The target was a C2H2-type domain-containing protein from the yeast family Debaryomycetaceae, possibly just one domain of it. The site was a largely helical patch with a hydrophobic centre and charged edges, and the binder was a nanobody.

Target sequence: MKRLRDDSEPQSLEPTGPTIPPIAGAPIQCPDCLAHFTDYASFELHVYNHNFTCHECNKSFPSKAFLNLHIDENHNPFLKIKQERGEKIFKCFLYSQDGCTKVCSSPKKRRLHMIDKHGYPKTFHFEVVNRGMK

Starting nanobody: DVQLVESGGGSVQAGGSLRLSCAASGRTYSIEEMAWFRQAPGKEREFVVAIERSDGSTSYADSVKGRFTISVDNAKDTVYLQMNSLKPEDTAVYYCAALTYDFRLNRTLYYWGLGTQVTVSS

In silico complex, binder last:
Amino acid sequence: MKRLRDDSEPQSLEPTGPTIPPIAGAPIQCPDCLAHFTDYASFELHVYNHNFTCHECNKSFPSKAFLNLHIDENHNPFLKIKQERGEKIFKCFLYSQDGCTKVCSSPKKRRLHMIDKHGYPKTFHFEVVNRGMK
Amino acid sequence: DVQLVESGGGSVQAGGSLRLSCAASGRTYSIEEMAWFRQAPGKEREFVVAIERSDGSTSYADSVKGRFTISVDNAKDTVYLQMNSLKPEDTAVYYCAALTYDFRLNRTLYYWGLGTQVTVSS
């Protein structure tokens, strides 16, 4: 078990057991104001006051960070070209030049990164980047 | 903000040539990449060609390779599209696009031109 990192994942050994639930703390970090939450429902109530609207499609987003991710992934024609050339364009939700700099090749790989690196619960509504808040 | 002005569109017979221009202007910008897109009636806007300002590397849609050539005049922030051996299928509104870095906002932004009509008759 000395290495990990695969979505097929941790099947085994030791101990340990597999499944350690998320413990202690509040793994969901709001990207705009640094507040932390233990579940999506609490996060959603918090971000109600962060309403940001995309001028291209009129969808609303819970933070400037999610609005910018949405614009990049859904409206920026140059990032679409880069993706078609095989470049990674799906930035970590907590991307910053002084913090996490992970850029993933797909939304699925970003979901796994958020869960594994940042402790997000599997029940987080990862589609918010594309669907906005309803 | 950045403004993009296309010119050079018009009507031409199949097999002919046209040269499009796109001039960029604006208060504060650093243009990283420029591209041409096109949209035929009833179709989605599609990629034609792009050029990176840093190293001049280019990419072309398969439908235009060998017929279209992109070039840049860095002194004037102008990009050109030379379109040779034109086909009726090339009929579309051609849009210039620019990817910029805005250092005040510390992020990249993109801009569209208003478009120029190209009509290729058979």

All structures were generated by a model, and the effects on binding were predicted from those interfaces, not measured. Numbering runs sequentially along each chain and follows no antibody scheme.

At the start, target Phe78 lay against binder Glu33 and Ala35 in CDR1 and Ala97, Leu99 and Tyr110 in CDR3, two of the three variable loops. The binder's framework residues Phe37, Phe47 and Trp112 together covered target Pro77 and Ile81. This design was the first running best.

## Variant 1

In p.Glu33Leu/p.Asn106Trp, the original glutamate had contacted target Phe78 and formed a salt bridge with target Lys82, while the CDR3 asparagine had grazed target Gln97. The pair was predicted to weaken binding greatly and was dropped. No reliable complex emerged, so the loss of the salt bridge was only a possible cause.

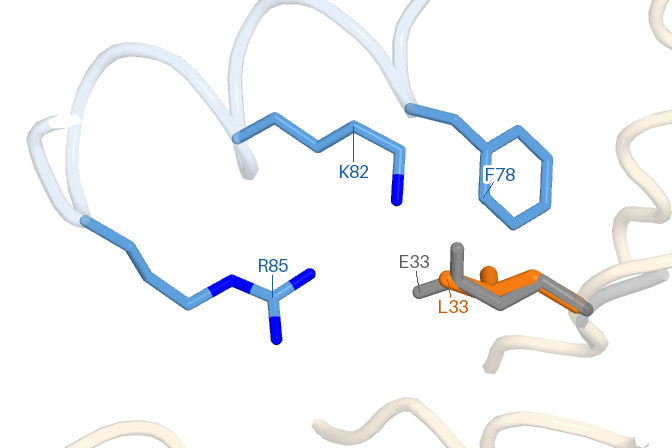
Binder p.Glu33Leu overlaid on the earlier pose, with the old side chain gray, the new one orange, and target Phe78, Lys82 and Arg85 blue. These views use one predicted model apiece and draw its polar contacts as dashes; the text counts only contacts that most of the models share.

## Variant 2

The mutations p.Glu33Leu/p.Met34Trp/p.Leu99Arg replaced two residues resting on target Phe78 and a CDR1 methionine that only brushed it. This was a far poorer predicted binder than the start, with no dependable placement. Burying arginine's charge beside the ring may have been costly.

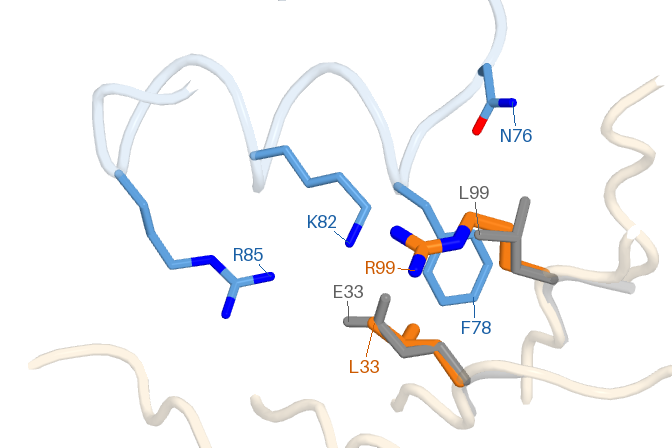
Binder p.Glu33Leu/p.Leu99Arg overlaid on the earlier pose, near target Phe78 and Lys82.

## Variant 3

All three residues replaced in p.Glu33Ser/p.Leu99Glu/p.Tyr110Val had touched target Phe78. The tyrosine had also lain along target His75, Asn76 and Pro77 and hydrogen-bonded to target Glu56. Predicted binding weakened relative to the start. In a different pose, all three still met the ring and binder Glu99 took over the bridge to target Lys82, perhaps too little to repay the lost contacts.

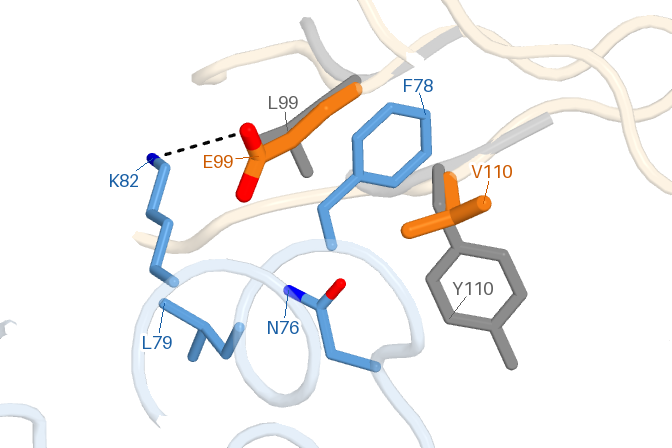
Binder p.Leu99Glu/p.Tyr110Val near target Phe78 and Lys82, with the old binder overlaid on the new pose.

## Variant 4

Next, p.Glu52Pro/p.Arg107Asp/p.Tyr110Arg changed a CDR2 glutamate paired with target Lys82, a CDR3 arginine against target Asn68, and the same tyrosine. Binding was predicted to weaken sharply, so the start stayed. The nanobody could not be placed confidently; proline may have strained CDR2, or arginine may have suited the tyrosine's surroundings poorly.

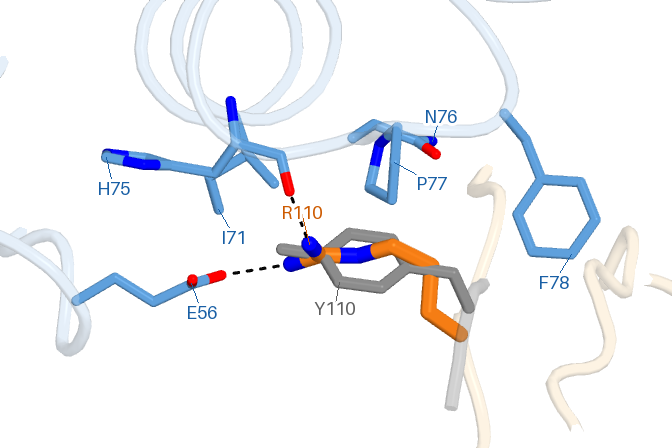
Binder p.Tyr110Arg beside target Glu56, His75, Pro77 and Phe78.

## Variant 5

With p.Ala97Tyr/p.Ala98Ile/p.Asn106Gln, CDR3 lost an alanine against target Phe78, another that hardly reached it, and the asparagine near target Gln97. The result was a much poorer predicted binder and was discarded. No trustworthy pose was found, possibly because the larger side chains filled the space the ring needed.

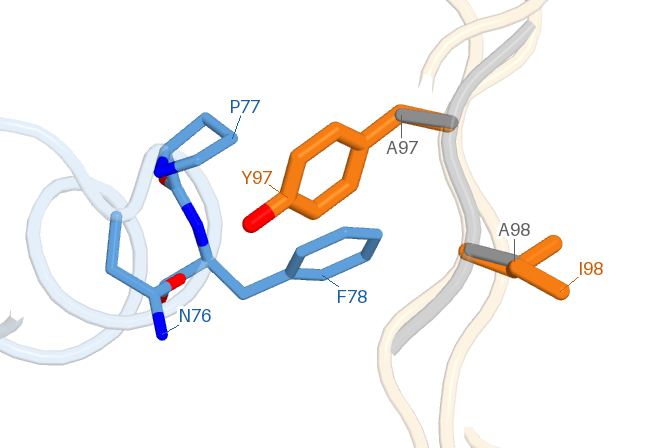
Binder p.Ala97Tyr/p.Ala98Ile overlaid on the earlier pose, near target Asn76, Pro77 and Phe78.

## Variant 6

The set p.Glu52Arg/p.Ser59Thr/p.Leu99Ile altered a partner of target Lys82, a CDR2 serine skimming target Arg85, and the leucine on target Phe78. It was predicted to weaken binding and was not kept. Binder Arg52 paired with target Glu87 but approached the like-charged target Arg85, while the threonine met target Ile81. The isoleucine still reached target Phe78, but in the shifted pose binder Tyr110 did not, which may have contributed.

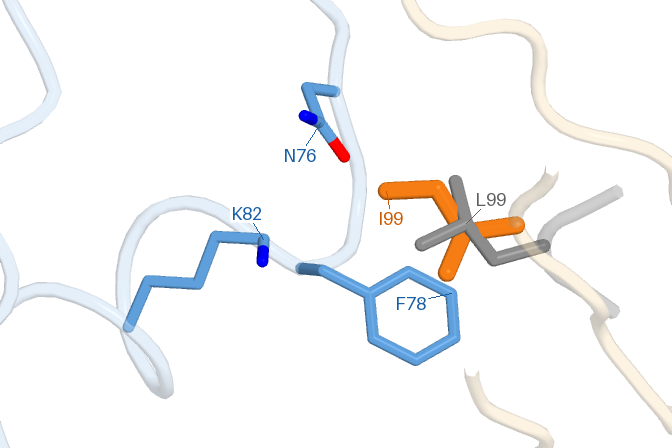
Binder p.Leu99Ile beside target Asn76, Phe78 and Lys82.

## Variant 7

Both residues exchanged in p.Ala35Leu/p.Leu99Met had sat against target Phe78. Predicted binding fell far below that of the start, and no convincing complex formed. Both replacements were hydrophobic, which suggested a problem of shape, perhaps crowding at binder position 35.

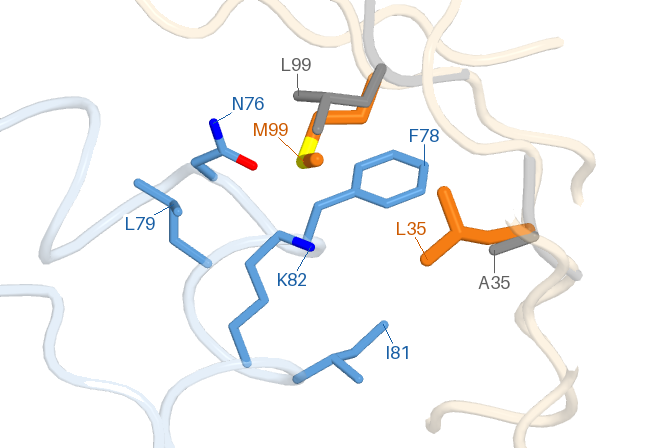
Binder p.Ala35Leu/p.Leu99Met overlaid on the earlier pose, near target Phe78 and Ile81.

## Variant 8

In p.Asn106Glu/p.Tyr110Arg, the asparagine had made only glancing contact, whereas the tyrosine had spanned target His75 to Phe78. The variant was a far poorer predicted binder than the start. Its placement was uncertain, though trading an aromatic surface for a charge was a plausible cost.

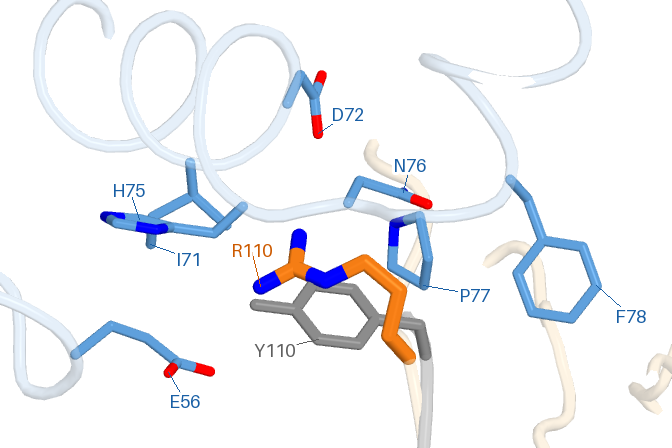
Binder p.Tyr110Arg overlaid on the earlier pose, near target Glu56, His75 and Phe78.

## Variant 9

The CDR3 mutations p.Leu99Val/p.Arg107Tyr/p.Tyr110Glu replaced two neighbours of target Phe78 and the arginine on target Asn68. They were predicted to weaken binding severely and were abandoned. No reliable pose remained; valine and glutamate may have covered the ring too thinly.

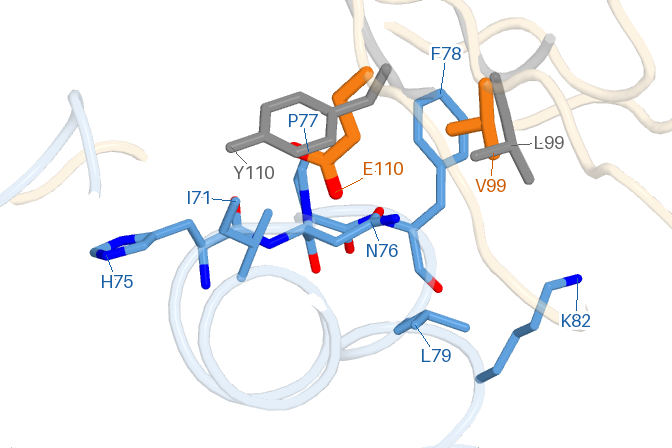
Binder p.Leu99Val/p.Tyr110Glu overlaid on the earlier pose, near target Pro77 and Phe78.

## Variant 10

The residues changed by p.Ala35Thr/p.Glu52Leu/p.Ser59Leu had contacted target Phe78, Lys82 and, faintly, Arg85, respectively. Against the start, this was a much poorer predicted binder, lacking a credible pose. Leucines probably suited the charged edge badly, although threonine could also have crowded the ring.

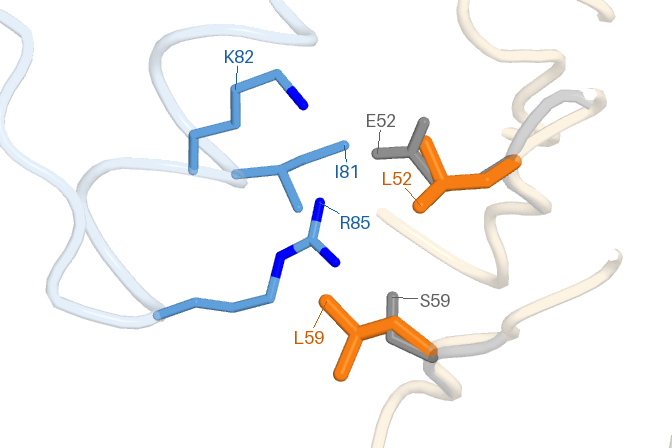
Binder p.Glu52Leu/p.Ser59Leu overlaid on the earlier pose, near target Ile81, Lys82 and Arg85.

## Variant 11

The pair p.Asn106Thr/p.Arg107Asp altered the light touch on target Gln97 and the contact with target Asn68. Binding was predicted to weaken, leaving the start in place. The pose moved, the threonine found no lasting partner, and the aspartate formed a salt bridge with target Lys64 and a hydrogen bond with target Asn68. These contacts did not explain the decline.

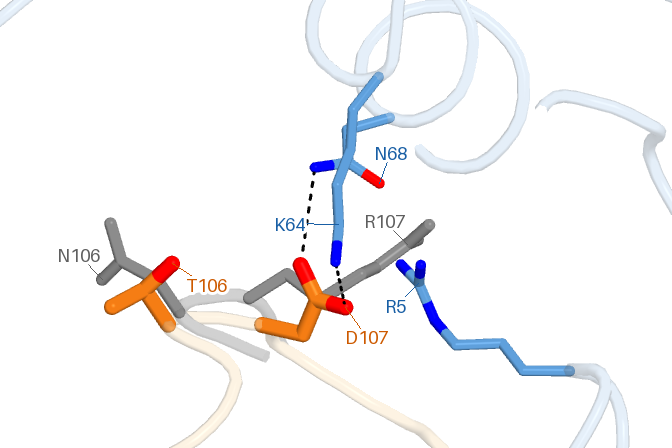
Binder p.Asn106Thr/p.Arg107Asp near target Lys64 and Asn68, with the old binder overlaid on the new pose.

## Variant 12

Neither CDR3 residue replaced in p.Phe103Arg/p.Thr108Asn had touched the target consistently. The pair was predicted to strengthen binding, and this variant became the running best. In a shifted pose, the arginine hydrogen-bonded to target Gln97, and the asparagine lay against target Asp72 and hydrogen-bonded to it. Adding polar contacts while sparing the central residues probably helped, though neither mutation was tested alone.

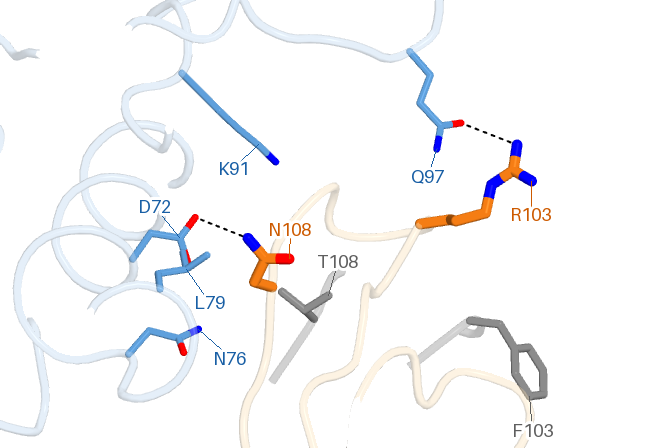
Binder p.Phe103Arg/p.Thr108Asn beside target Asp72 and Gln97.

## Variant 13

On that background, p.Glu52Phe/p.Leu105Phe/p.Asn108Asp changed a partner of target Lys82, a CDR3 leucine without stable contacts, and the new partner of target Asp72. It was a poorer predicted binder than variant 12. Binder Phe52 merely grazed target Arg85, and the other replacements held no contact; target Asp72 may have repelled the aspartate. As the pose moved, binder Arg107 paired with target Asp72, but binder Glu33 lost its bridge to target Lys82 and binder Ser59 its hydrogen bond to target Arg85.

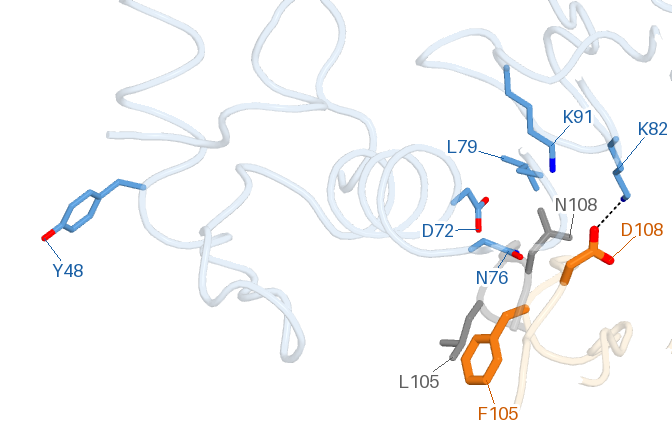
Binder p.Leu105Phe/p.Asn108Asp with target Asp72, Leu79 and Lys91.

## Variant 14

In p.Ala97Trp/p.Arg103Asp, the alanine had adjoined target Phe78 and the arginine had bonded to target Gln97. Predicted binding weakened greatly, so variant 12 stayed. No dependable complex emerged, and, as in variant 5, bulk at binder position 97 may have excluded the ring.

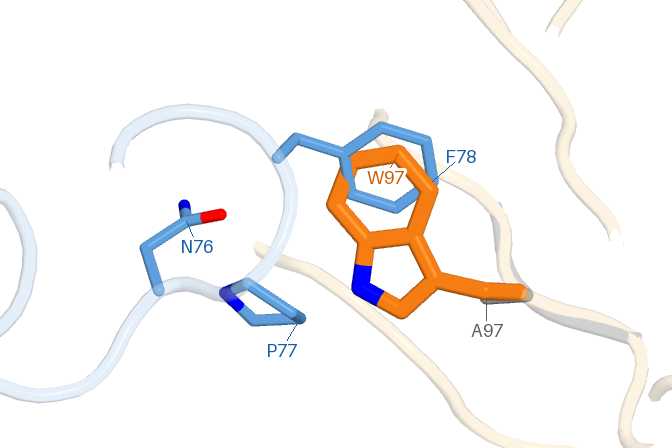
Binder p.Ala97Trp overlaid on the earlier pose, near target Asn76, Pro77 and Phe78.

## Variant 15

Two CDR3 tyrosines changed in p.Tyr101Met/p.Tyr110Ile: the first had brushed target Lys91 and Gln97, and the second had retained its broad starting contacts. The pair was predicted to weaken binding and was dropped. Methionine only skimmed target Lys91. Isoleucine kept target Asn76, Pro77 and Phe78 but lost target Glu56 and His75, though these differences did not establish the cause.

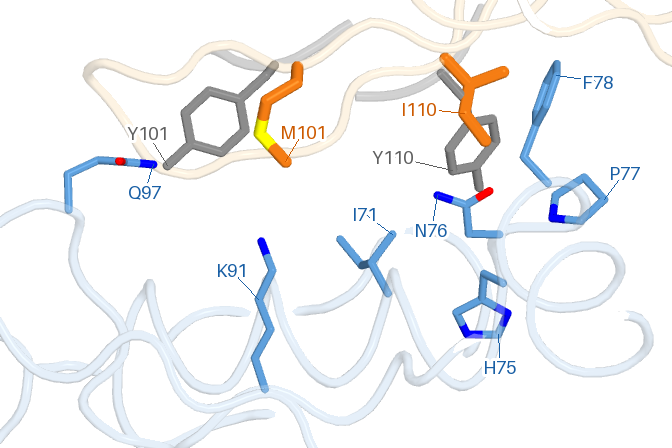
Binder p.Tyr101Met/p.Tyr110Ile with target His75, Phe78, Lys91 and Gln97.

## Variant 16

The residues replaced in p.Ser59Ala/p.Asn106Ser/p.Tyr110Lys had hydrogen-bonded to the target's Arg85, Tyr95 backbone and Glu56, respectively. This was a far poorer predicted binder than variant 12 and could not be placed reliably. Lost hydrogen bonds or a charge beside the hydrophobic centre could have been responsible.

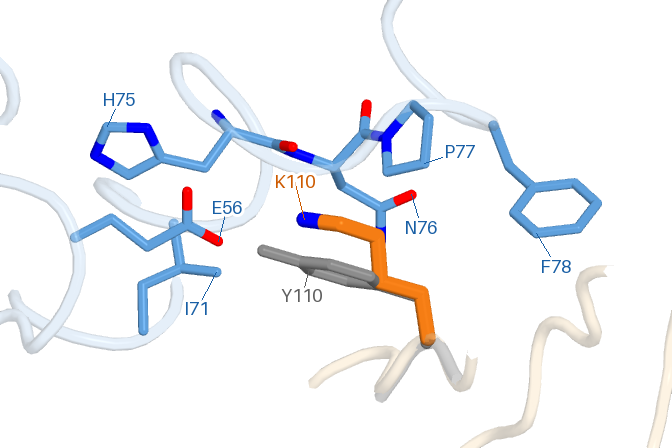
Binder p.Tyr110Lys overlaid on the earlier pose, near target Glu56, Pro77 and Phe78.

## Variant 17

With p.Ala35Val/p.Leu105Asp/p.Tyr110Ser, two neighbours of target Phe78 changed, along with the leucine that lacked a steady partner. Binding was predicted to weaken markedly relative to variant 12. No convincing pose was found; valine may have crowded the ring, or serine left it exposed.

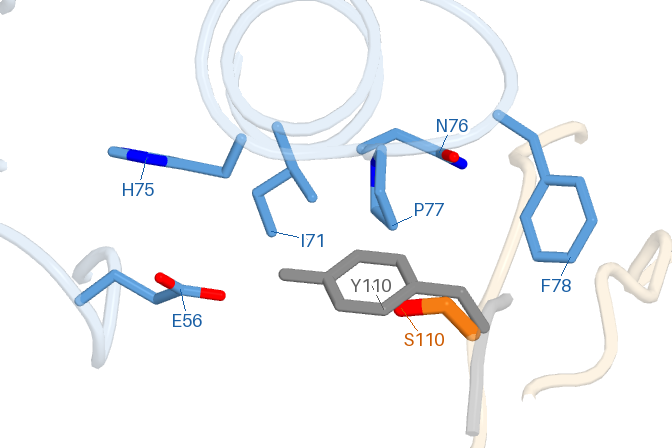
Binder p.Tyr110Ser overlaid on the earlier pose, near target Glu56, Pro77 and Phe78.

## Variant 18

The set p.Tyr29Phe/p.Glu52Lys/p.Tyr110Val replaced a CDR1 tyrosine without lasting contacts, a partner of target Lys82, and the tyrosine reaching target Glu56 and His75 to Phe78. It was a better predicted binder than variant 12 and became the running best.

The phenylalanine found no steady partner, and the valine touched only target Phe78. Binder Lys52 paired with target Glu87 despite lying near the positive target Lys82 and Arg85, and binder Glu33 gained a bridge to target Arg85. This rearranged charge network may have helped. However, variant 6 had also reached target Glu87 and variant 3 had carried the same valine, so any benefit probably depended on the accompanying residues.

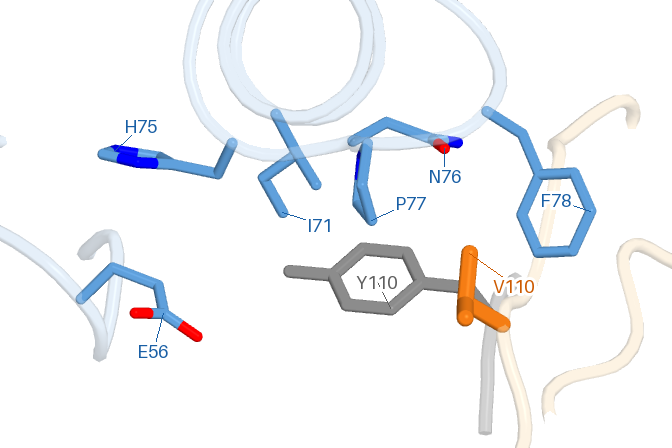
Binder p.Tyr110Val with target Glu56, His75, Pro77 and Phe78.

## What the predictions favored

Variant 18 was the overall best, carrying p.Tyr29Phe/p.Glu52Lys/p.Phe103Arg/p.Thr108Asn/p.Tyr110Val. It was a far better predicted binder than the start, with an interface modelled at moderate confidence.

Final nanobody: DVQLVESGGGSVQAGGSLRLSCAASGRTFSIEEMAWFRQAPGKEREFVVAIKRSDGSTSYADSVKGRFTISVDNAKDTVYLQMNSLKPEDTAVYYCAALTYDRRLNRNLVYWGLGTQVTVSS

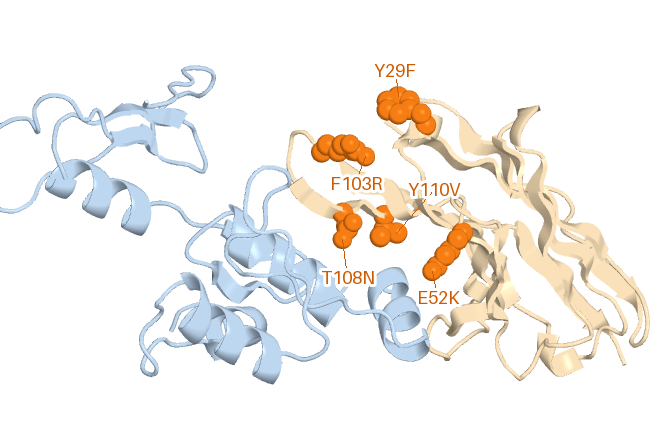
The final complex, with the target pale blue, the binder pale orange, and side chains that differ from the start as orange spheres.

The predictions favored a snug, mostly hydrophobic pocket for target Phe78, built from small binder Ala35 and Ala97, binder Leu99, and an uncharged residue at binder position 110: tyrosine or, in the final combination, valine. Aromatic binder Phe37, Phe47 and Trp112 covered target Pro77 and Ile81 but were never varied.

Around the rim, they favored polar partners: binder Glu33 for target Lys82 and Arg85, binder Lys52 for target Glu87, binder Ser59 for target Arg85, binder Asn106 for the target Tyr95 backbone, binder Arg107 for target Asn68, and binder Asn108 for target Asp72. Binder Arg103 was retained, although its hydrogen bond was not among the final contacts.

They disfavored variants with larger residues at binder positions 35 or 97, charges at 99 or 110, or nonpolar replacements at 33 or 52. Because every variant combined mutations, these preferences were inferred from patterns, and none was isolated.